# Editing a nanobody against an Arcobacteraceae DNA-binding protein

The target is a DNA-binding protein from Arcobacteraceae, or possibly one domain of it.

Target sequence: MSLVDISSINLIPKLVDEIKSLKSEVLELKQQLKPNYDLSKRAGVMKYLNISDSTVAKYIKEGTFKQGYHYYRELKGSKSIIRFVSGAIEEFKNQRMRK

Starting nanobody, numbered sequentially along the chain: QVQLQESGGGLVQAGGSLRLSCAASGTISSIAYMGWYRQAPGKERELVAGINSSGGTIYADSVKSRFTISRDNAKNTVYLQMNSLKPEDTAVYYCAAVLRRDLGRFYWGQGTQVTVSS

In silico complex, binder last:
């Protein structure tokens, strides 16, 4: 089949472009359907547990979140920041959901 | 993966000292945190001491001033110097680590028994 419709040849680059675009859009939609909270960070913990910033501070102050288990402190430049351990946070949520 | 091996446990009289060691091996280029935990019979495992990659330390109140955690980065080893030991310190002591690239879990050693007799 060597006879080629010239209008069909012009569509091949457009089809390739559309396939690439669709593939990119599908990937983006899959990301939107899977909440990807960064549980190593305070903001991610807040979203994952559906708790306020003040509640995170309360849990740290009262020992509900334990240093050296749920979080540890790390220097970032000259400042001390809190890093959460995502497995400990997941465990915490699961224990609260065990009713 | 990462393997942790504790050593230095044993039997000691009250008031005595022990030094625990935890050597990390395997894929260990980026350990973010190492800690010592203990579990007495019938009790929950509790934090004893921890040290992060920046050298910052934490201690349980019950061991503060008596225990010292330190780290030898060249050997990927943490130490727990335990002084003025009390019968209440009797427990299985576990080493734990968190890797910077795998913040999703703790890696645990098998534990070493510390027994303090009165």
């Amino acid at each position: 089949m060597s006879l080629v419709d010239i209008s069909s040849i012009n569509l091949i680059p457009k089809l390739v472009d559309e396939i690439k675009s669709l593939k990119s859009e599908v990937l983006e939609l899959k990301q939107q359907l899977k909440p990807n909270y960064d549980l190593s960070k305070r903001a991610g913990v807040m979203k994952y547990l559906n708790i306020s910033d003040s509640t995170v501070a309360k849990y740290i102050k009262e020992g509900t979140f334990k240093q050296g288990y749920h979080y540890y402190r790390e220097l970032k430049g000259s400042k001390s920041i809190i890093r959460f351990v995502s497995g400990a946070i997941e465990e915490f949520k699961n224990q609260r959901m065990r009713k | 993966q990462v393997q942790l091996q504790e050593s230095g446990g044993g039997l000691v009289q009250a008031g005595g000292s022990l030094r625990l060691s935890c050597a990390a091996s395997g894929t260990i280029s980026s350990i973010a945190y190492m800690g010592w935990y203990r579990q007495a019979p019938g009790k929950e495992r509790e934090l004893v001491a921890g040290i992060n990659s920046s050298g910052g330390t934490i201690y349980a109140d019950s061991v503060k001033s008596r225990f010292t955690i330190s780290r030898d980065n060249a050997k990927n080893t943490v130490y727990l110097q335990m002084n003025s030991l009390k019968p209440e310190d009797t427990a299985v002591y576990y080493c734990a680590a968190v890797l910077r690239r795998d913040l999703g879990r703790f890696y645990w050693g098998q534990g070493t028994q510390v027994t303090v007799s009165s």

All structures and binding changes here are computational predictions rather than measurements.

## Round 1

The edits are Y33->H in CDR1, G56->P in CDR2 and G104->E in CDR3. Y33 touches target G68 and Y72 and hydrogen-bonds to the G68 backbone. G56 has no stable contact, and the G104 backbone bonds to target S86 and G87.

Predicted affinity is much higher, and this design becomes the parent. H33 keeps only Y72, P56 meets target L75, and E104 preserves the backbone bonds. The pose shifts: binder N52 and V98 replace A32 and L103 against target Y72, I58 reaches L75, and R100 loses its salt bridge to target E74. Better nonpolar packing may explain the gain, but no edit can be credited alone.

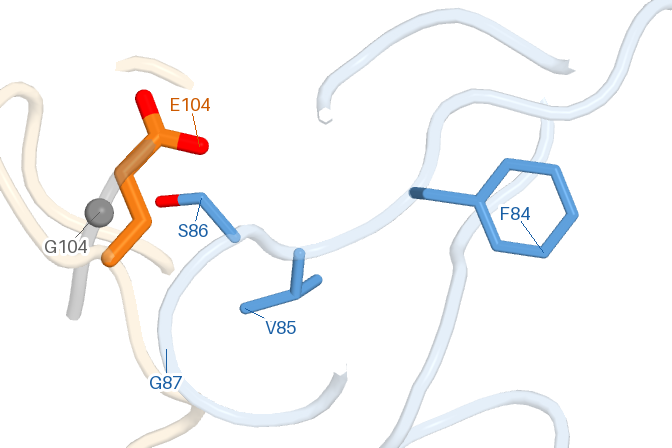
G104->E near target V85, S86 and G87, with the old side chain gray, the new one orange and target residues blue. Here and below, any dashes link polar atoms that lie close in one sampled model; only those that persist from model to model count as bonds in the text.

## Round 2

I58->T, L103->H and F106->H all add polarity. I58 rests on target R73 and L75, L103 on G87 and E90, and F106 among G68, Y69, Y71, Y72 and V85.

The edits are predicted to weaken binding sharply. No reliable pose emerges, perhaps because hydrophobic contact is sacrificed in both CDR2 and CDR3.

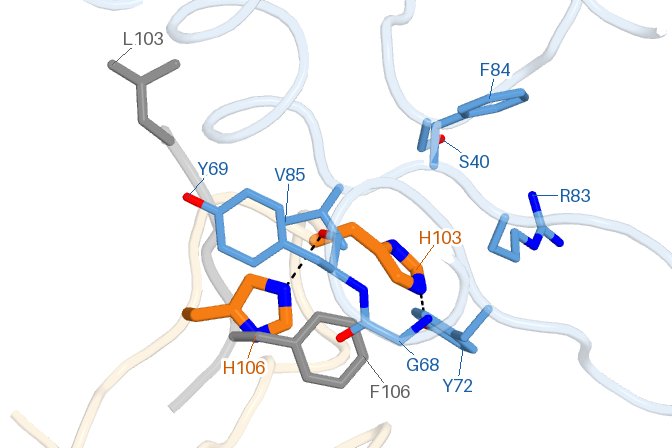
F106->H and L103->H with target Y69, Y72 and V85.

## Round 3

G55->S and P56->T alter CDR2, where G55 grazes target L75 and P56 lies against it.

This design is predicted to bind better and becomes the parent. T56 keeps the L75 contact, while S55 has no steady partner. Binder I58 gains target E74, and N52 loses Y72 and its bond to the R73 backbone. The loop may settle more comfortably, though the contacts give no clear explanation.

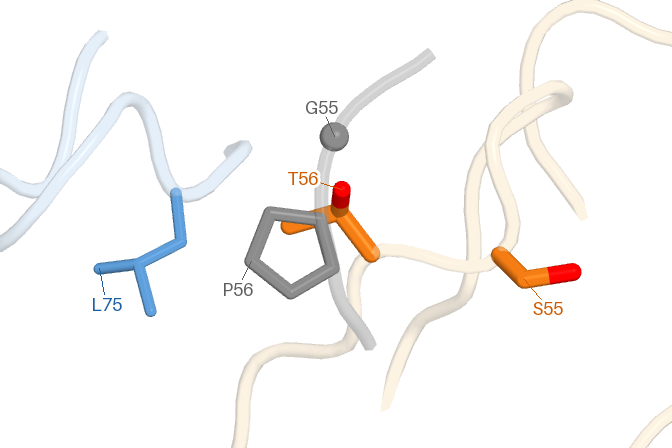
P56->T and G55->S beside target L75.

## Round 4

D102->E and L103->K fall in CDR3. D102 forms a salt bridge with target K34 and a backbone hydrogen bond to S86, and L103 touches G87 and E90.

Predicted affinity is essentially unchanged, so the parent stays. E102 keeps the S86 bond but loses K34, while K103 pairs with target E90. One salt bridge may simply offset the other.

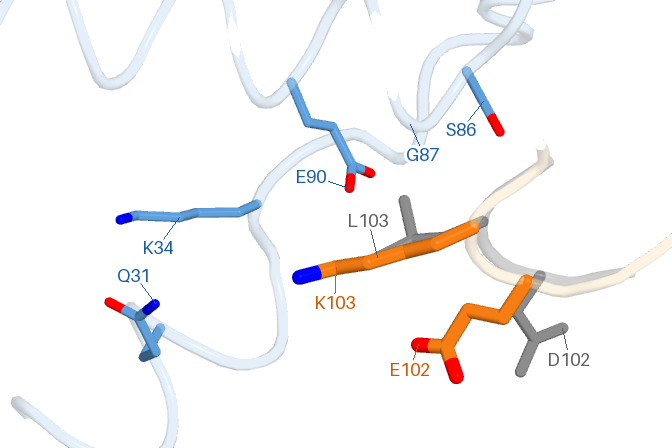
L103->K and D102->E with target K34, S86 and E90.

## Round 5

This round combines T57->L, I58->D and L103->I. T57 brushes target L75, I58 spans R73, E74 and L75, and L103 meets G87 and E90.

Predicted affinity is far lower. The complex cannot be modelled with confidence. One plausible cost is D58, which puts a negative charge beside target E74 and nonpolar L75.

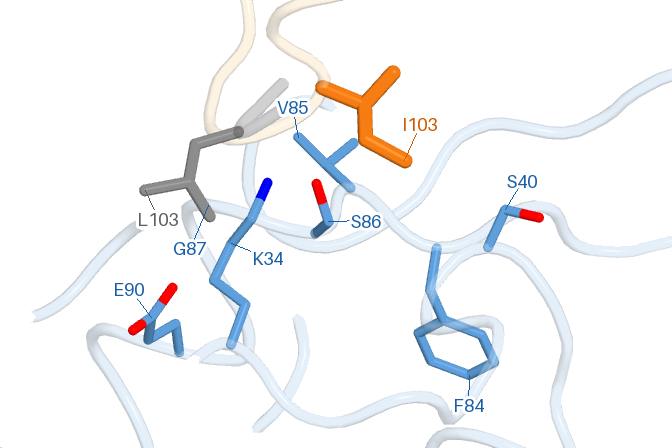
L103->I overlaid on the parent's pose, near target S86, G87 and E90.

## Round 6

N52->Y and T56->Q enlarge CDR2 residues that touch target E74 and L75, respectively.

The variant is predicted to bind much worse, and its placement is uncertain. The loop may lie too close to the target strand to accommodate the added bulk.

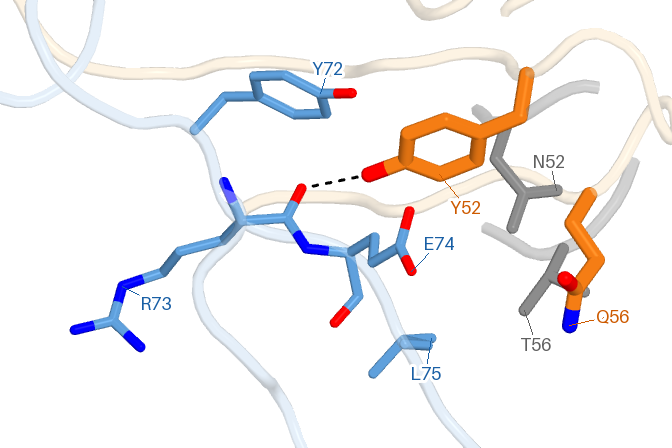
N52->Y and T56->Q with target R73, E74 and L75.

## Round 7

H33->Y restores the starting residue, alongside S54->R and T57->I. H33 contacts target Y72, S54 has no lasting contact, and T57 skims L75.

Together they are predicted to weaken binding greatly, leaving no dependable pose. Tyrosine is accommodated in the starting design, so any difficulty with it probably reflects the shifted pose or the accompanying edits.

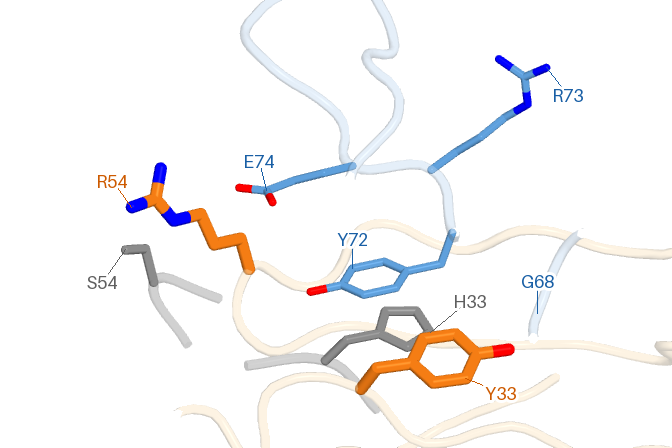
H33->Y and S54->R near target Y72, R73 and E74.

## Round 8

N52->Y is paired with R105->V. N52 sits against target E74, and R105 only brushes Y69 and V85.

Predicted affinity is much lower, with no trustworthy binding arrangement. Sharing Y52 with round 6 suggests that the ring crowds the target strand, although neither round isolates it.

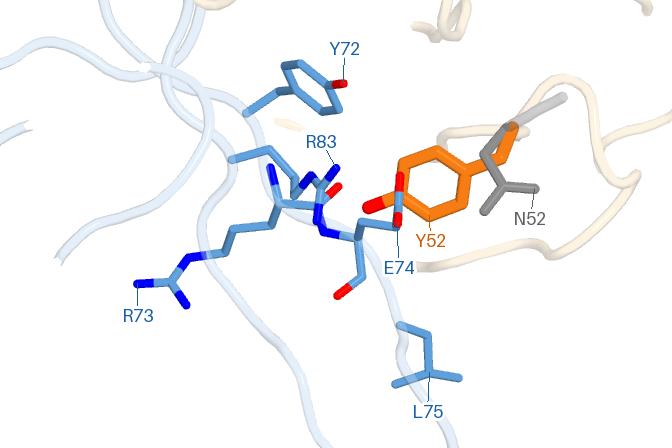
N52->Y superposed on the parent's pose, with target Y72, R73 and E74.

## Round 9

The edits are N52->D, L103->I and F106->L. N52 touches target E74, L103 touches G87 and E90, and F106 occupies the patch around Y69, Y72 and V85.

This combination is predicted to bind far worse. Its pose is unresolved. D52 could repel target E74, and leucine lacks the flat ring that seems to suit the target's tyrosines.

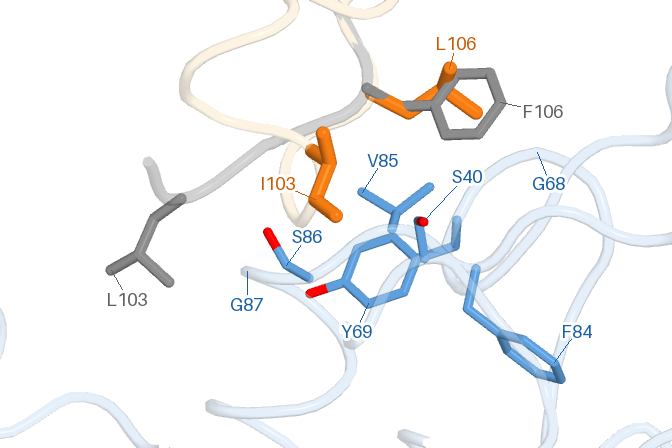
L103->I and F106->L laid onto the parent's pose, near target Y69, V85 and G87.

## Round 10

I58->D, E104->S and F106->I span CDR2 and CDR3. I58 covers target R73 to L75, the E104 backbone bonds to S86 and G87, and F106 lies in the tyrosine patch.

Predicted affinity is markedly lower, and no convincing complex forms. Serine can offer the same backbone bonds, so the charge at 58 and the missing ring at 106 are likelier causes.

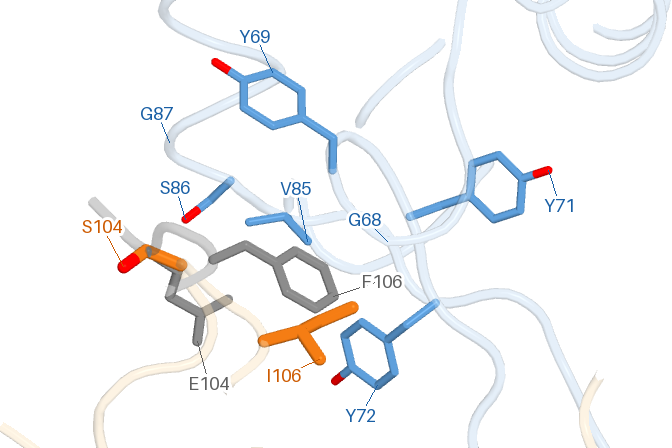
F106->I and E104->S with target Y69, Y72, S86 and G87.

## Round 11

T57->W and L103->E replace a glancing contact with target L75 and a contact with G87 and E90, respectively.

The pair is predicted to weaken binding severely, without a reliable pose. E103 may repel target E90, which K103 pairs with in round 4. The bulk of W57 could also interfere.

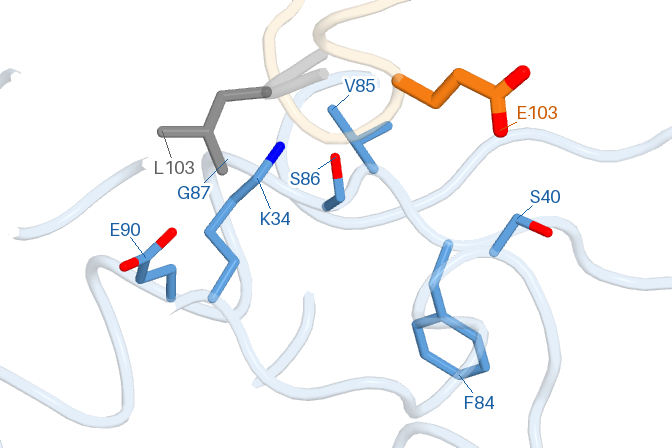
L103->E overlaid on the parent's pose, with target K34, G87 and E90.

## Round 12

H33->N and T56->Y change residues resting on target Y72 and L75, respectively.

The design is predicted to bind much worse and cannot be placed confidently. Asparagine gives up a ring beside Y72, while tyrosine may be too large where proline and threonine fit.

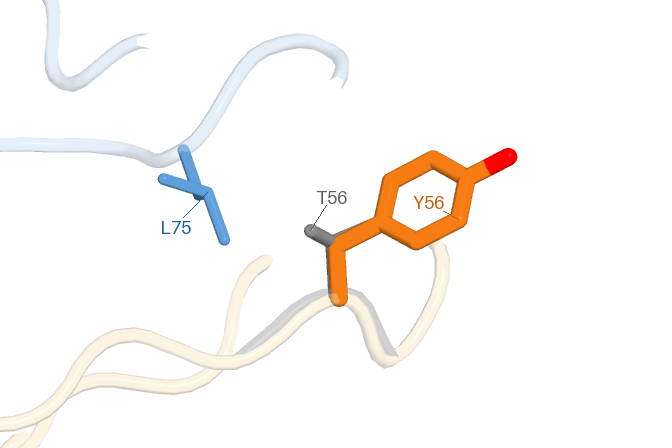
T56->Y laid onto the parent's pose, beside target L75.

## Round 13

I58->P accompanies F106->I. I58 lies along target R73 to L75, and F106 nestles among G68, Y69, Y71, Y72 and V85.

Predicted affinity is far lower, and the pose is uncertain. Proline may distort the binder's strand, and isoleucine probably covers the tyrosine patch poorly.

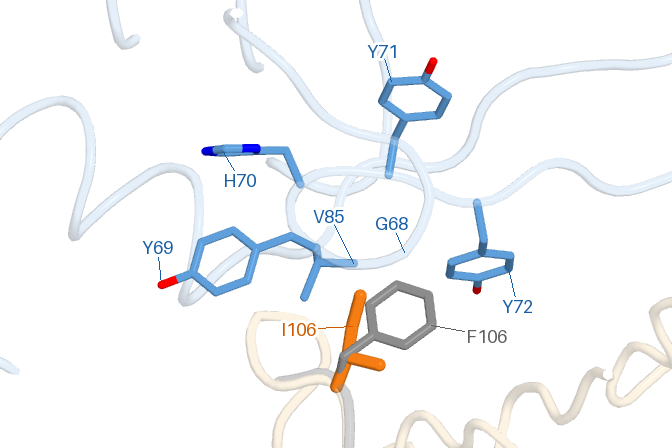
F106->I superposed on the parent's pose, among target Y69, Y71, Y72 and V85.

## Round 14

T57->S, L103->I and E104->D are chemically conservative. T57 grazes target L75, L103 meets G87 and E90, and the E104 backbone bonds to S86 and G87.

The edits are predicted to weaken binding greatly. S57 still grazes L75, and D104 keeps the backbone bonds while adding target V85. However, I103 only skims S86, G87 and E90, and binder D102 loses its S86 bond. Branching nearer the backbone at 103 may unseat the loop, though that edit is not isolated.

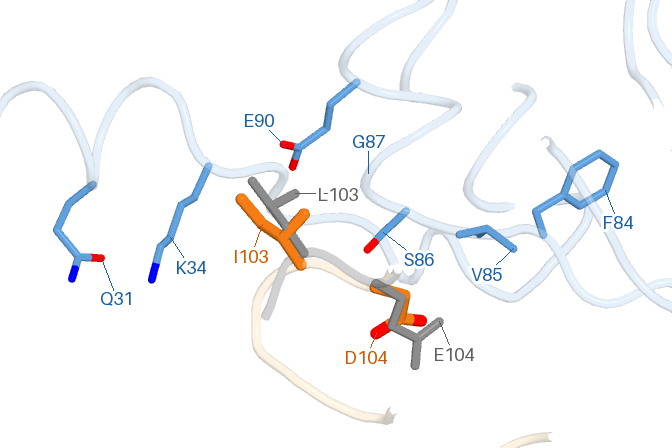
E104->D and L103->I with target V85, S86, G87 and E90.

## Round 15

D102->M, R105->F and F106->W enlarge the nonpolar surface of CDR3. D102 bonds to target K34 and S86, R105 brushes Y69 and V85, and F106 fills the tyrosine patch.

This variant is predicted to bind far worse. M102 loses the salt bridge and hydrogen bond, and F105 meets target G87. W106 loses Y71 but bonds to the Y69 backbone. Binder V98 and L103 gain target V85 and S86, respectively. The added contacts apparently cannot repay the lost polar ones, or the larger rings fit badly.

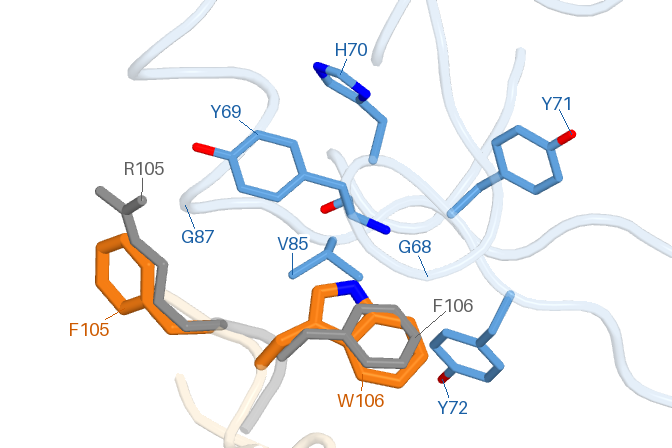
F106->W and R105->F with target Y69, Y71, V85 and G87.

## Round 16

H33->Y, V98->L and E104->N are made together. H33 and V98 both touch target Y72, and the E104 backbone bonds to S86 and G87.

Predicted affinity is much lower, with no credible pose. Enlarging both residues that meet Y72 may overcrowd it.

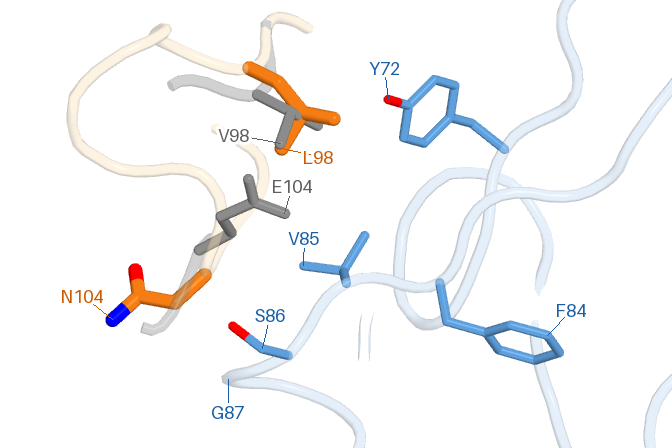
E104->N and V98->L with target Y72, S86 and G87.

## What the target wants

The best design comes from round 3 and carries Y33->H, G55->S, G56->T and G104->E relative to the start. It is predicted to bind far better than the starting nanobody, with a moderately confident interface.

Final sequence: QVQLQESGGGLVQAGGSLRLSCAASGTISSIAHMGWYRQAPGKERELVAGINSSSTTIYADSVKSRFTISRDNAKNTVYLQMNSLKPEDTAVYYCAAVLRRDLERFYWGQGTQVTVSS

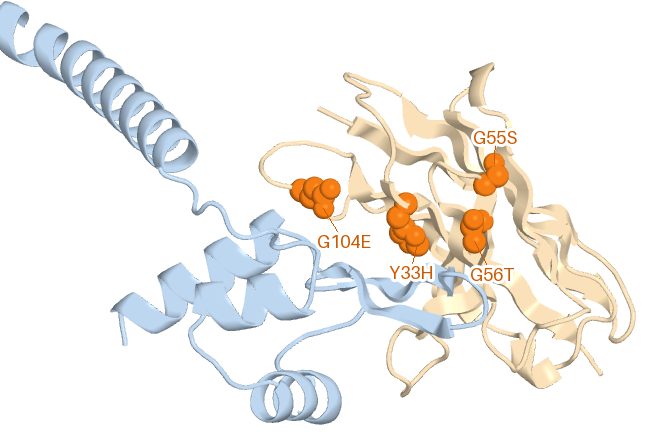
The final complex, with the target pale blue, the binder pale orange and side chains that differ from the start as orange spheres.

Because edits always come in groups, preferences at single positions remain inferences. The predictions favor phenylalanine at binder 106 against target G68, Y69, Y71, Y72 and V85, with framework W108 touching G68 and bonding to its backbone. Target Y72 suits the modestly sized binder H33 and V98. Along target R73 to L75, the favored binder residues are hydrophobic I58, compact T56 and small, neutral N52.

At target S86 and G87, the predictions favor backbone hydrogen bonds from binder D102 and E104, with D102 also pairing with target K34. Leucine suits binder 103, and lysine is tolerated there alongside E102.

The predictions argue against new acidic side chains facing target E74 or E90, extra bulk at binder 52, 56 and 57 or around target Y72, isoleucine at binder 103, and replacing binder I58 or F106.